The target is a DsrH/TusB family sulfur metabolism protein from Succinimonas, possibly a single domain of it.

Target sequence: MDNTEKSQVAPGKTSEALPETAAEDNNLAGTAVSPASSAPRVFIINTDPRNSDILSRCLKTMHPDDILYLMGDGVNALLDDELFDVLTDVPSLYVSSYDMTARGINVFCGEEANAAQLVELVSKYGSPVTFK

Starting nanobody, numbered sequentially along the chain: QVQLVESGGGSAQPGGSLRLSCAVSGSTSNIYSVGWFRQAPGKQRELVARINSRTGKINYADSVKGRFTISRDNGWNTVYLQSNSLKPEDSAVYYCNVLKVNRESGSGSQYWGQGTQVTVSS

In silico complex, binder last:
């Protein structure tokens, strides 16, 4: 007897359901109507991203509407030509003016921000994700 | 030392087109990039498209890829954004942006226009 009632398209053991296919099977052909946007999140990089892949990993995790905020040693990304090129392409970027001044950094992209702006972003979008 | 004036905004129907222009006056030396940003009410200003003058690379926001085209004249005196297949979510104030960077002196300046409104009715 063919297992036609076994329209279970992926009948495996329960915990072995493919992570992607079990939850969002065929999102390749899913709801391509209009992208449902999630609420923007604030991502913070506060460690020096030179000589690491933290910036690229952070950007891969972010959605297009998410906000990147560089503070602490994170502003040192502005000193690296290749990282600077990547940063100019970030849709919503803030850089800490205090941390730039403390490090003598006079070149930036995106928008300068102070602590009041960070508080405003967190008040609007919720607790930030500090990316490591 | 640089002033930016946007024009070409206005109203469009869904699926329509608008061509935005940005007149760049003043010195064009040390231009690192030119681009377009937009800001809808209640949202952060976001990058739409950018040309990197060092590499010639063009980057588009995912939401506009395939619909918008950025270009500029040879002298960097005019920057354009051809906006096709417009959607209501494209409604925003559009800002021209010029970033100048002098790596020898370690200095940079960022310039913004006053913005031009684009409204796409639903």

All structures and binding effects here come from computation rather than measurement.

Q: What does p.Tyr32Ile + p.Leu99Ala do to the starting nanobody?

A: It is expected to hurt badly. Binder Tyr32 (CDR1) and Leu99 (CDR3) both rest against target Phe84, and Tyr32 also hydrogen-bonds to target Asp85. The smaller replacements probably leave Phe84 poorly covered, and no reliable binding arrangement emerges.

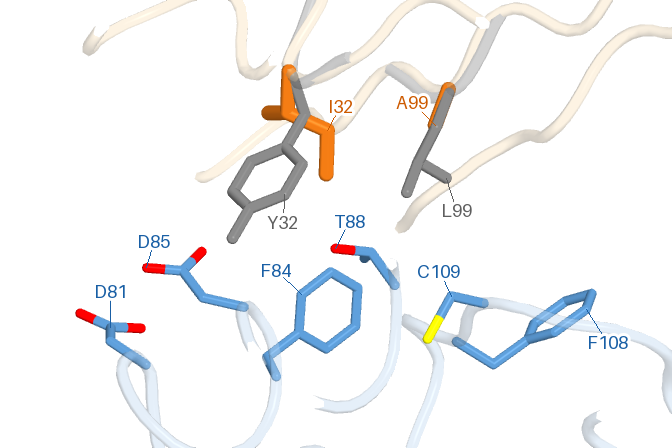
p.Tyr32Ile + p.Leu99Ala overlaid on the earlier pose near target Phe84 and Asp85, with old side chains gray, new ones orange and target residues blue. Only one of the repeated predictions is pictured each time, with dashes for its possible hydrogen bonds; a bond that most other predictions lack is treated as absent in the text.

Q: How does p.Tyr32Phe + p.Arg54Leu compare with the starting design?

A: The modelled interaction gets much weaker, and the nanobody's placement becomes uncertain. Phenylalanine keeps the ring but lacks the hydroxyl for bonding to target Asp85, while leucine cannot make the salt bridge from binder Arg54 (CDR2) to that same aspartate. Either loss could matter.

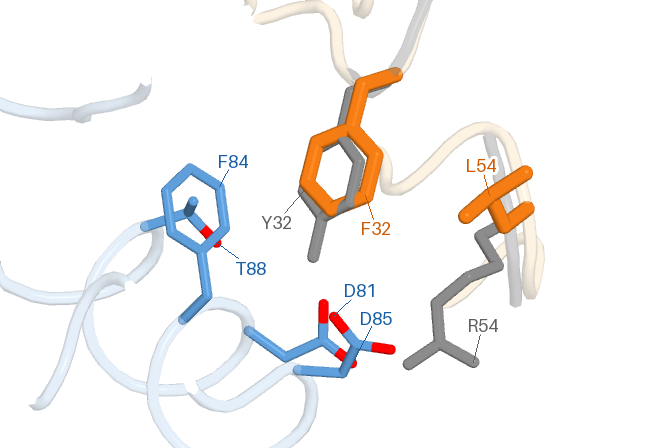
p.Tyr32Phe + p.Arg54Leu overlaid on the earlier pose, beside target Phe84 and Asp85.

Q: What follows from p.Leu99Val + p.Ser107Gly?

A: A far weaker modelled interaction, with no dependable pose. Valine may be too short to reach target Phe84 as leucine does. Binder Ser107 only grazes target Asn106 and Val107, though glycine there could loosen CDR3.

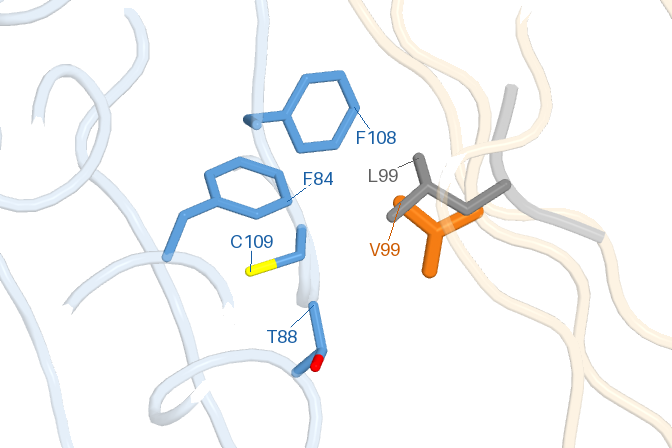
p.Leu99Val, with target Phe84, Thr88 and Phe108.

Q: How does p.Tyr32Leu + p.Ser107Arg fare?

A: This variant is expected to hurt greatly. Leucine offers neither a ring for target Phe84 nor a hydrogen bond for Asp85, and arginine adds bulk and charge at the interface's edge. The complex is too uncertain to show which matters more.

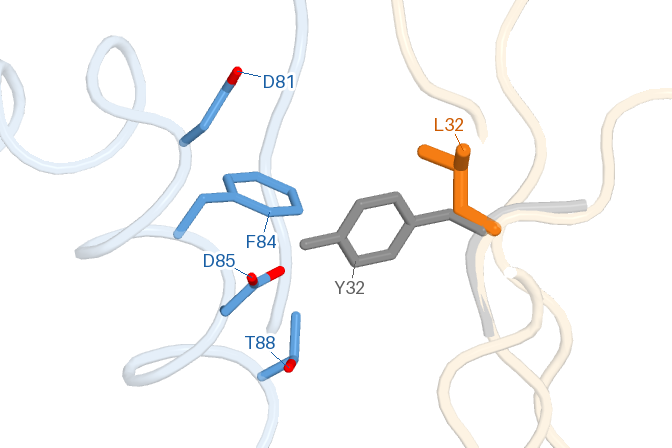
p.Tyr32Leu overlaid on the earlier pose, near target Phe84 and Asp85.

Q: What is the effect of p.Arg50Leu + p.Gly106Thr?

A: The modelled interaction weakens sharply, leaving no trustworthy pose. Binder Arg50 (CDR2) lies against target Thr88 and hydrogen-bonds to its backbone, a bond leucine's side chain cannot make. That seems the likelier cause, since binder Gly106 (CDR3) merely brushes target Asn106 and Val107.

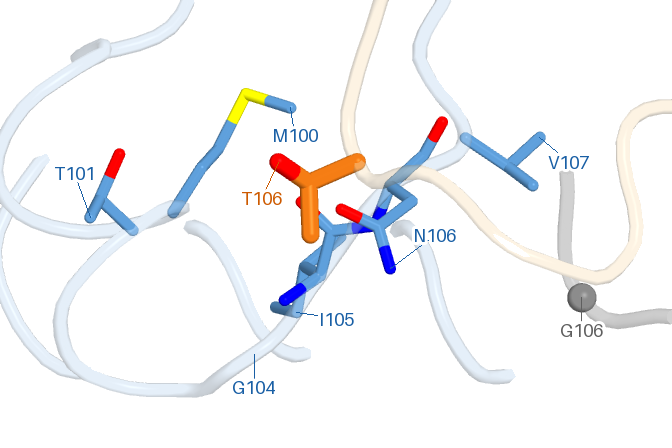
p.Gly106Thr overlaid on the earlier pose, by target Asn106 and Val107.

Q: What about p.Tyr32Ala + p.Lys57Phe?

A: The pair is expected to hurt a great deal, and no clear complex forms. Alanine removes nearly all of the side chain that meets target Phe84 and Asp85. Binder Lys57 (CDR2) has little contact with target Asp89, but its positive charge may suit that acidic neighbor.

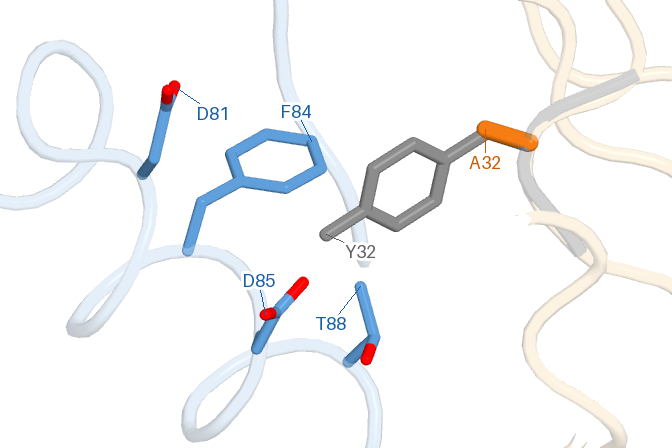
p.Tyr32Ala overlaid on the earlier pose, facing target Phe84 and Asp85.

Q: What happens with p.Arg54Tyr + p.Arg103Lys?

A: The modelled interaction gets far weaker, with no settled pose. Binder Arg54 forms a salt bridge with target Asp85, and binder Arg103 (CDR3) with target Asp81. Tyrosine drops the first charge, while lysine keeps the second but has less reach, so both pairings may suffer.

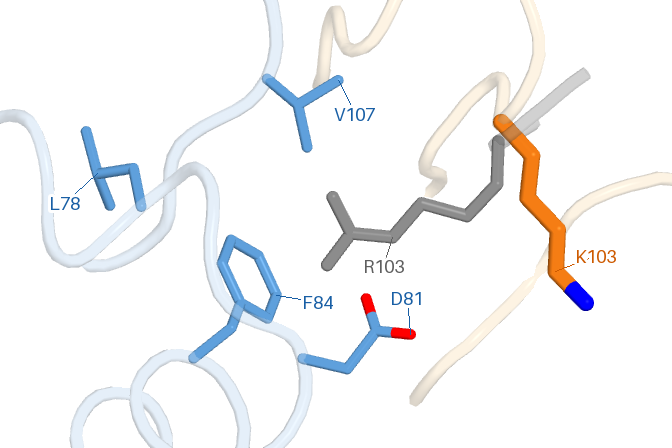
p.Arg103Lys overlaid on the earlier pose, near target Asp81 and Phe84.

Q: How does p.Thr55Ser + p.Leu99Trp turn out?

A: It is expected to hurt severely, and the nanobody cannot be placed reliably. Binder Thr55 (CDR2) has no consistent target contact, so suspicion falls on tryptophan, which may be too bulky for leucine's place against target Phe84.

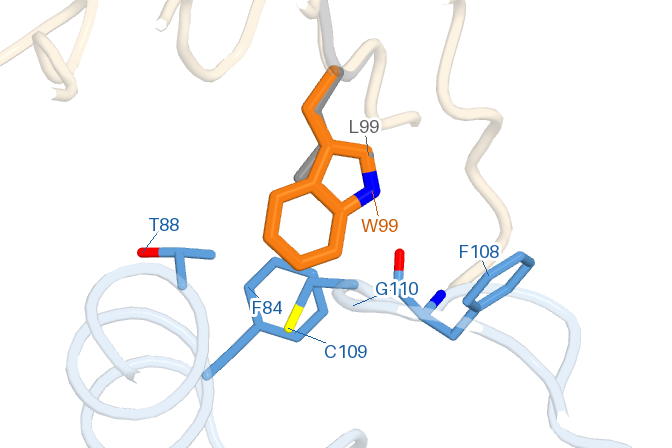
p.Leu99Trp overlaid on the earlier pose, among target Phe84, Thr88 and Phe108.

Q: What does p.Thr55Ile + p.Gly108Gln do?

A: The modelled interaction becomes much weaker, without a credible pose. The contacts do not explain this: binder Thr55 has no regular partner, and binder Gly108 only skims target Asn106 and Val107. CDR3 might need glycine's backbone freedom here. The starting nanobody is still the best design so far.

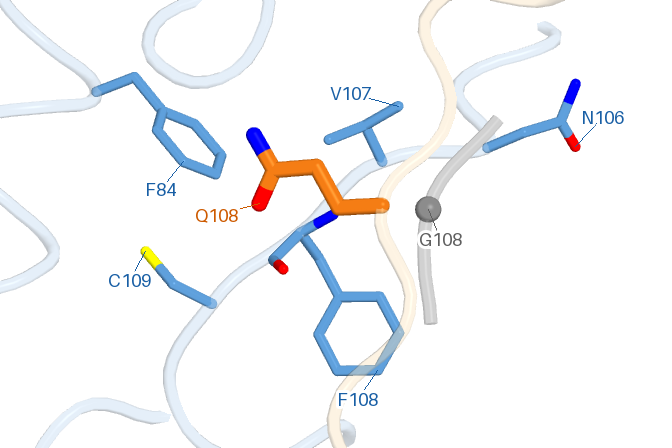
p.Gly108Gln overlaid on the earlier pose, beside target Asn106, Val107 and Phe108.

Q: What comes of p.Val34Ile + p.Gly106Gln?

A: The modelled interaction gets much stronger, and both mutations are carried forward. Their own contacts do not explain why: binder position 34 (CDR1) still has no steady partner, and Gln106 only brushes target Asn106 and Val107, as glycine did.

The pose shifts, however. Binder Arg54 loses its salt bridge to target Asp85, while binder Arg50 now has a salt bridge to target Asp89 and another hydrogen bond to Thr88. The gain may come from this reseating, and neither mutation can be credited alone.

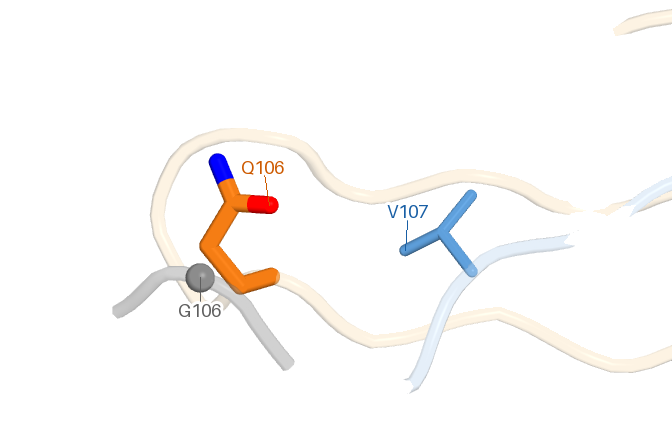
p.Gly106Gln, with target Val107.

Q: How does p.Arg50Thr + p.Ser107His compare with the best design so far?

A: It is expected to hurt heavily. Short, neutral threonine loses Arg50's hold on target Thr88 and its salt bridge to Asp89, which it scarcely reaches. Binder His107 just grazes target Val107. In the shifted pose, binder Lys57 pairs with Asp89, apparently without making up the loss.

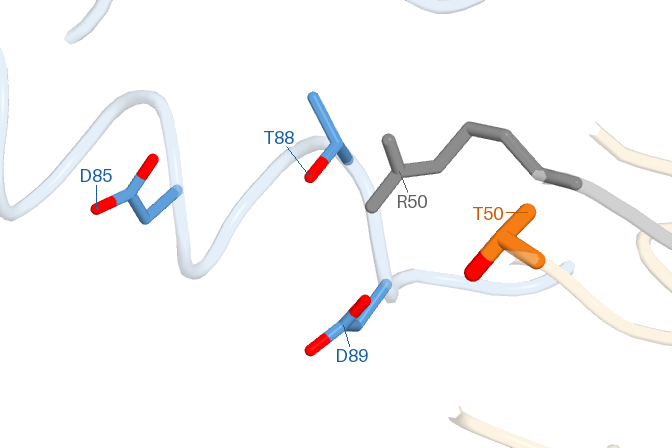
p.Arg50Thr, with target Asp85, Thr88 and Asp89.

Q: What is the result of p.Asn59Asp + p.Gln106Tyr?

A: The modelled interaction gets far weaker and the pose becomes doubtful. Binder Asn59 (CDR2) sits against target Asp89, so aspartate there probably brings repulsion. Tyrosine could also fit poorly where glutamine lightly touches target Asn106 and Val107.

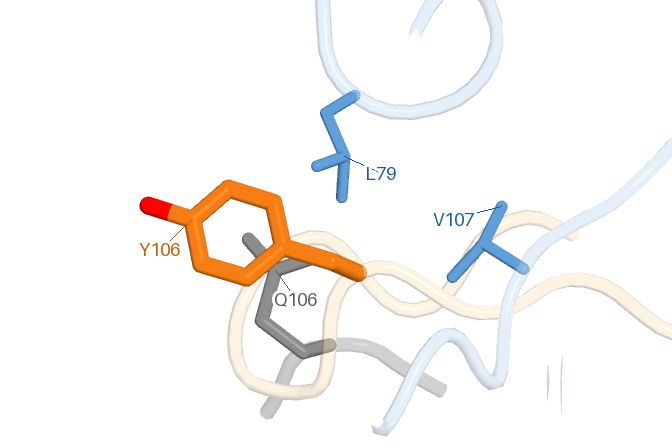
p.Gln106Tyr overlaid on the earlier pose, near target Leu79 and Val107.

Q: How does p.Arg50Trp + p.Leu99Phe do?

A: The variant is expected to hurt greatly, with no convincing complex. Tryptophan lacks arginine's charge for target Asp89 and is unlikely to reproduce its bonds to Thr88. Phenylalanine may crowd target Phe84 where leucine fits.

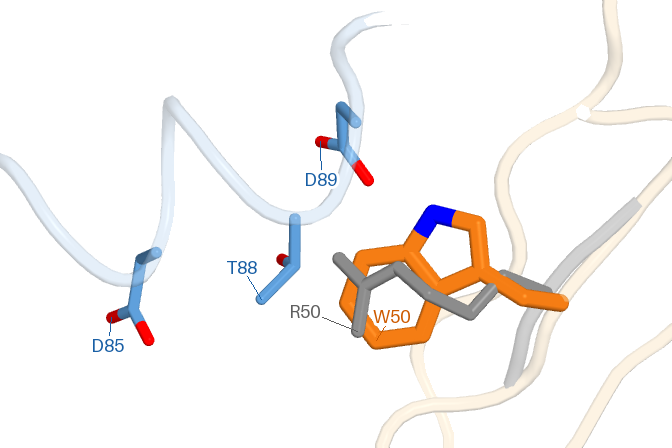
p.Arg50Trp overlaid on the earlier pose, beside target Asp85, Thr88 and Asp89.

Q: What does p.Arg54Glu + p.Ser107Asn bring?

A: It is expected to help, and both mutations join the best design so far. Binder Arg54 has already lost its partner, and Glu54 has no steady one either, which may be why a charge reversal is tolerated. Binder Asn107, like serine, only skims target Asn106 and Val107.

The pose shifts, and binder Arg103 loses a hydrogen bond to the backbone of target Leu78. Binder Arg50 now pairs with target Asp85 as well as Asp89, and binder Gly108 makes a backbone-to-backbone hydrogen bond with target Asn106. The benefit may therefore be indirect.

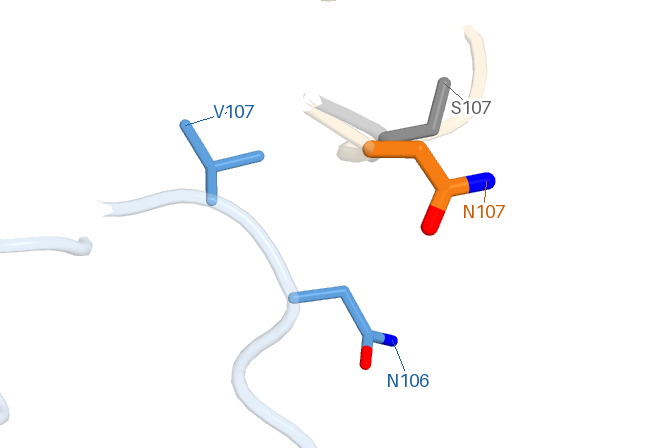
p.Ser107Asn, with target Asn106 and Val107.

Q: What happens with p.Arg50Leu + p.Asn52Leu?

A: The modelled interaction gets much weaker. These CDR2 mutations remove Arg50's bonds to target Asp85, Thr88 and Asp89, and Asn52's hydrogen bond to Asp85. The nanobody binds in a different pose, with Leu50 against target Ala116 and Val119, and Leu52 against Ala115. Hydrophobic side chains seem ill suited to the acidic patch.

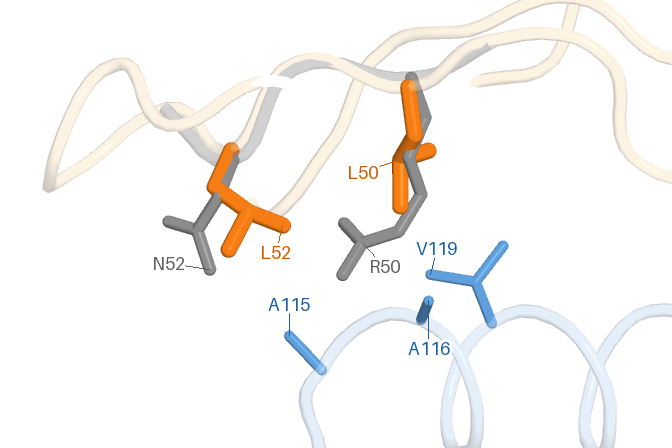
p.Arg50Leu + p.Asn52Leu near target Ala115, Ala116 and Val119, with the previous binder overlaid on the variant's pose.

Q: What does p.Arg50Gly + p.Gly108Lys do?

A: It is expected to hurt badly, and no reliable pose remains. Glycine erases the side chain that joins target Asp85, Thr88 and Asp89. Lysine may also disturb the CDR3 backbone where binder Gly108 bonds to target Asn106.

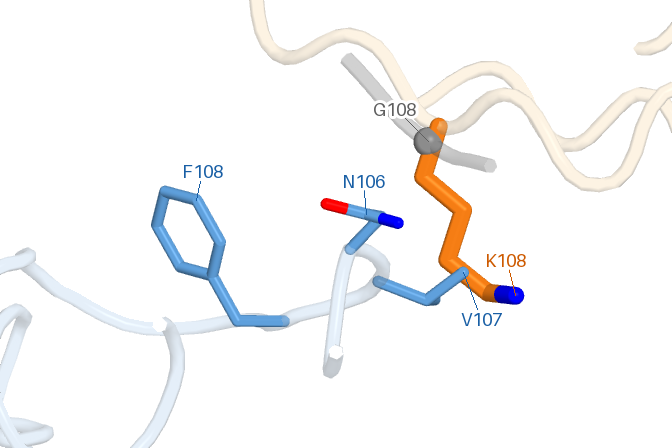
p.Gly108Lys overlaid on the earlier pose, by target Asn106, Val107 and Phe108.

The best design overall carries p.Val34Ile + p.Arg54Glu + p.Gly106Gln + p.Ser107Asn. Its modelled interaction is much stronger than the starting nanobody's, and its interface is predicted with confidence.

Final sequence: QVQLVESGGGSAQPGGSLRLSCAVSGSTSNIYSIGWFRQAPGKQRELVARINSETGKINYADSVKGRFTISRDNGWNTVYLQSNSLKPEDSAVYYCNVLKVNRESQNGSQYWGQGTQVTVSS

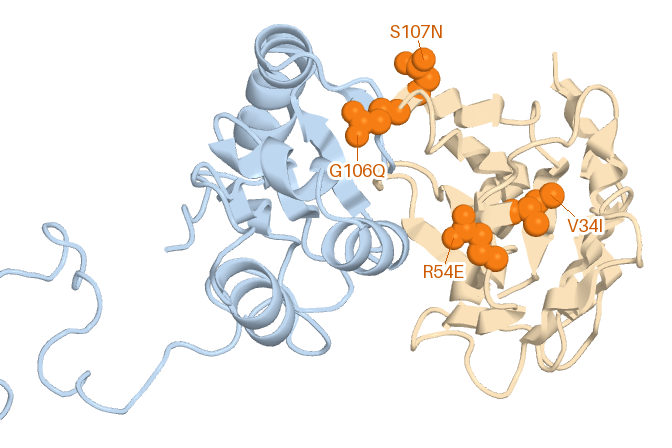
The final complex, with the target pale blue, the binder pale orange and side chains that differ from the start as orange spheres.

The predictions favor positive and polar side chains facing the target's acidic helical surface: binder Arg50 for Asp85, Thr88 and Asp89, Arg103 for Asp81, Asn52 for Asp85, and neutral Asn59 beside Asp89. Target Phe84 is covered by binder Tyr32, which also bonds to Asp85, and by the aliphatic Leu99 and Val101. Binder Gly108 and Gln110 hydrogen-bond to the backbone of target Asn106 and Gly110, respectively.

The framework contributes too, though it is never mutated here. Binder Gly42 bonds to target Lys124, Gln44 to Tyr94 and Tyr125, and Arg45 to Ser92 and Glu111, while Leu47 lies against Asp89 and Pro91.

The predictions argue against replacing binder Tyr32, Arg50, Leu99 or Gly108, or placing an acid at position 59, although mutations always come in pairs and individual blame is inferred. The favored changes lie at binder positions 34, 54, 106 and 107, which have little direct contact and may act by adjusting how the central residues sit.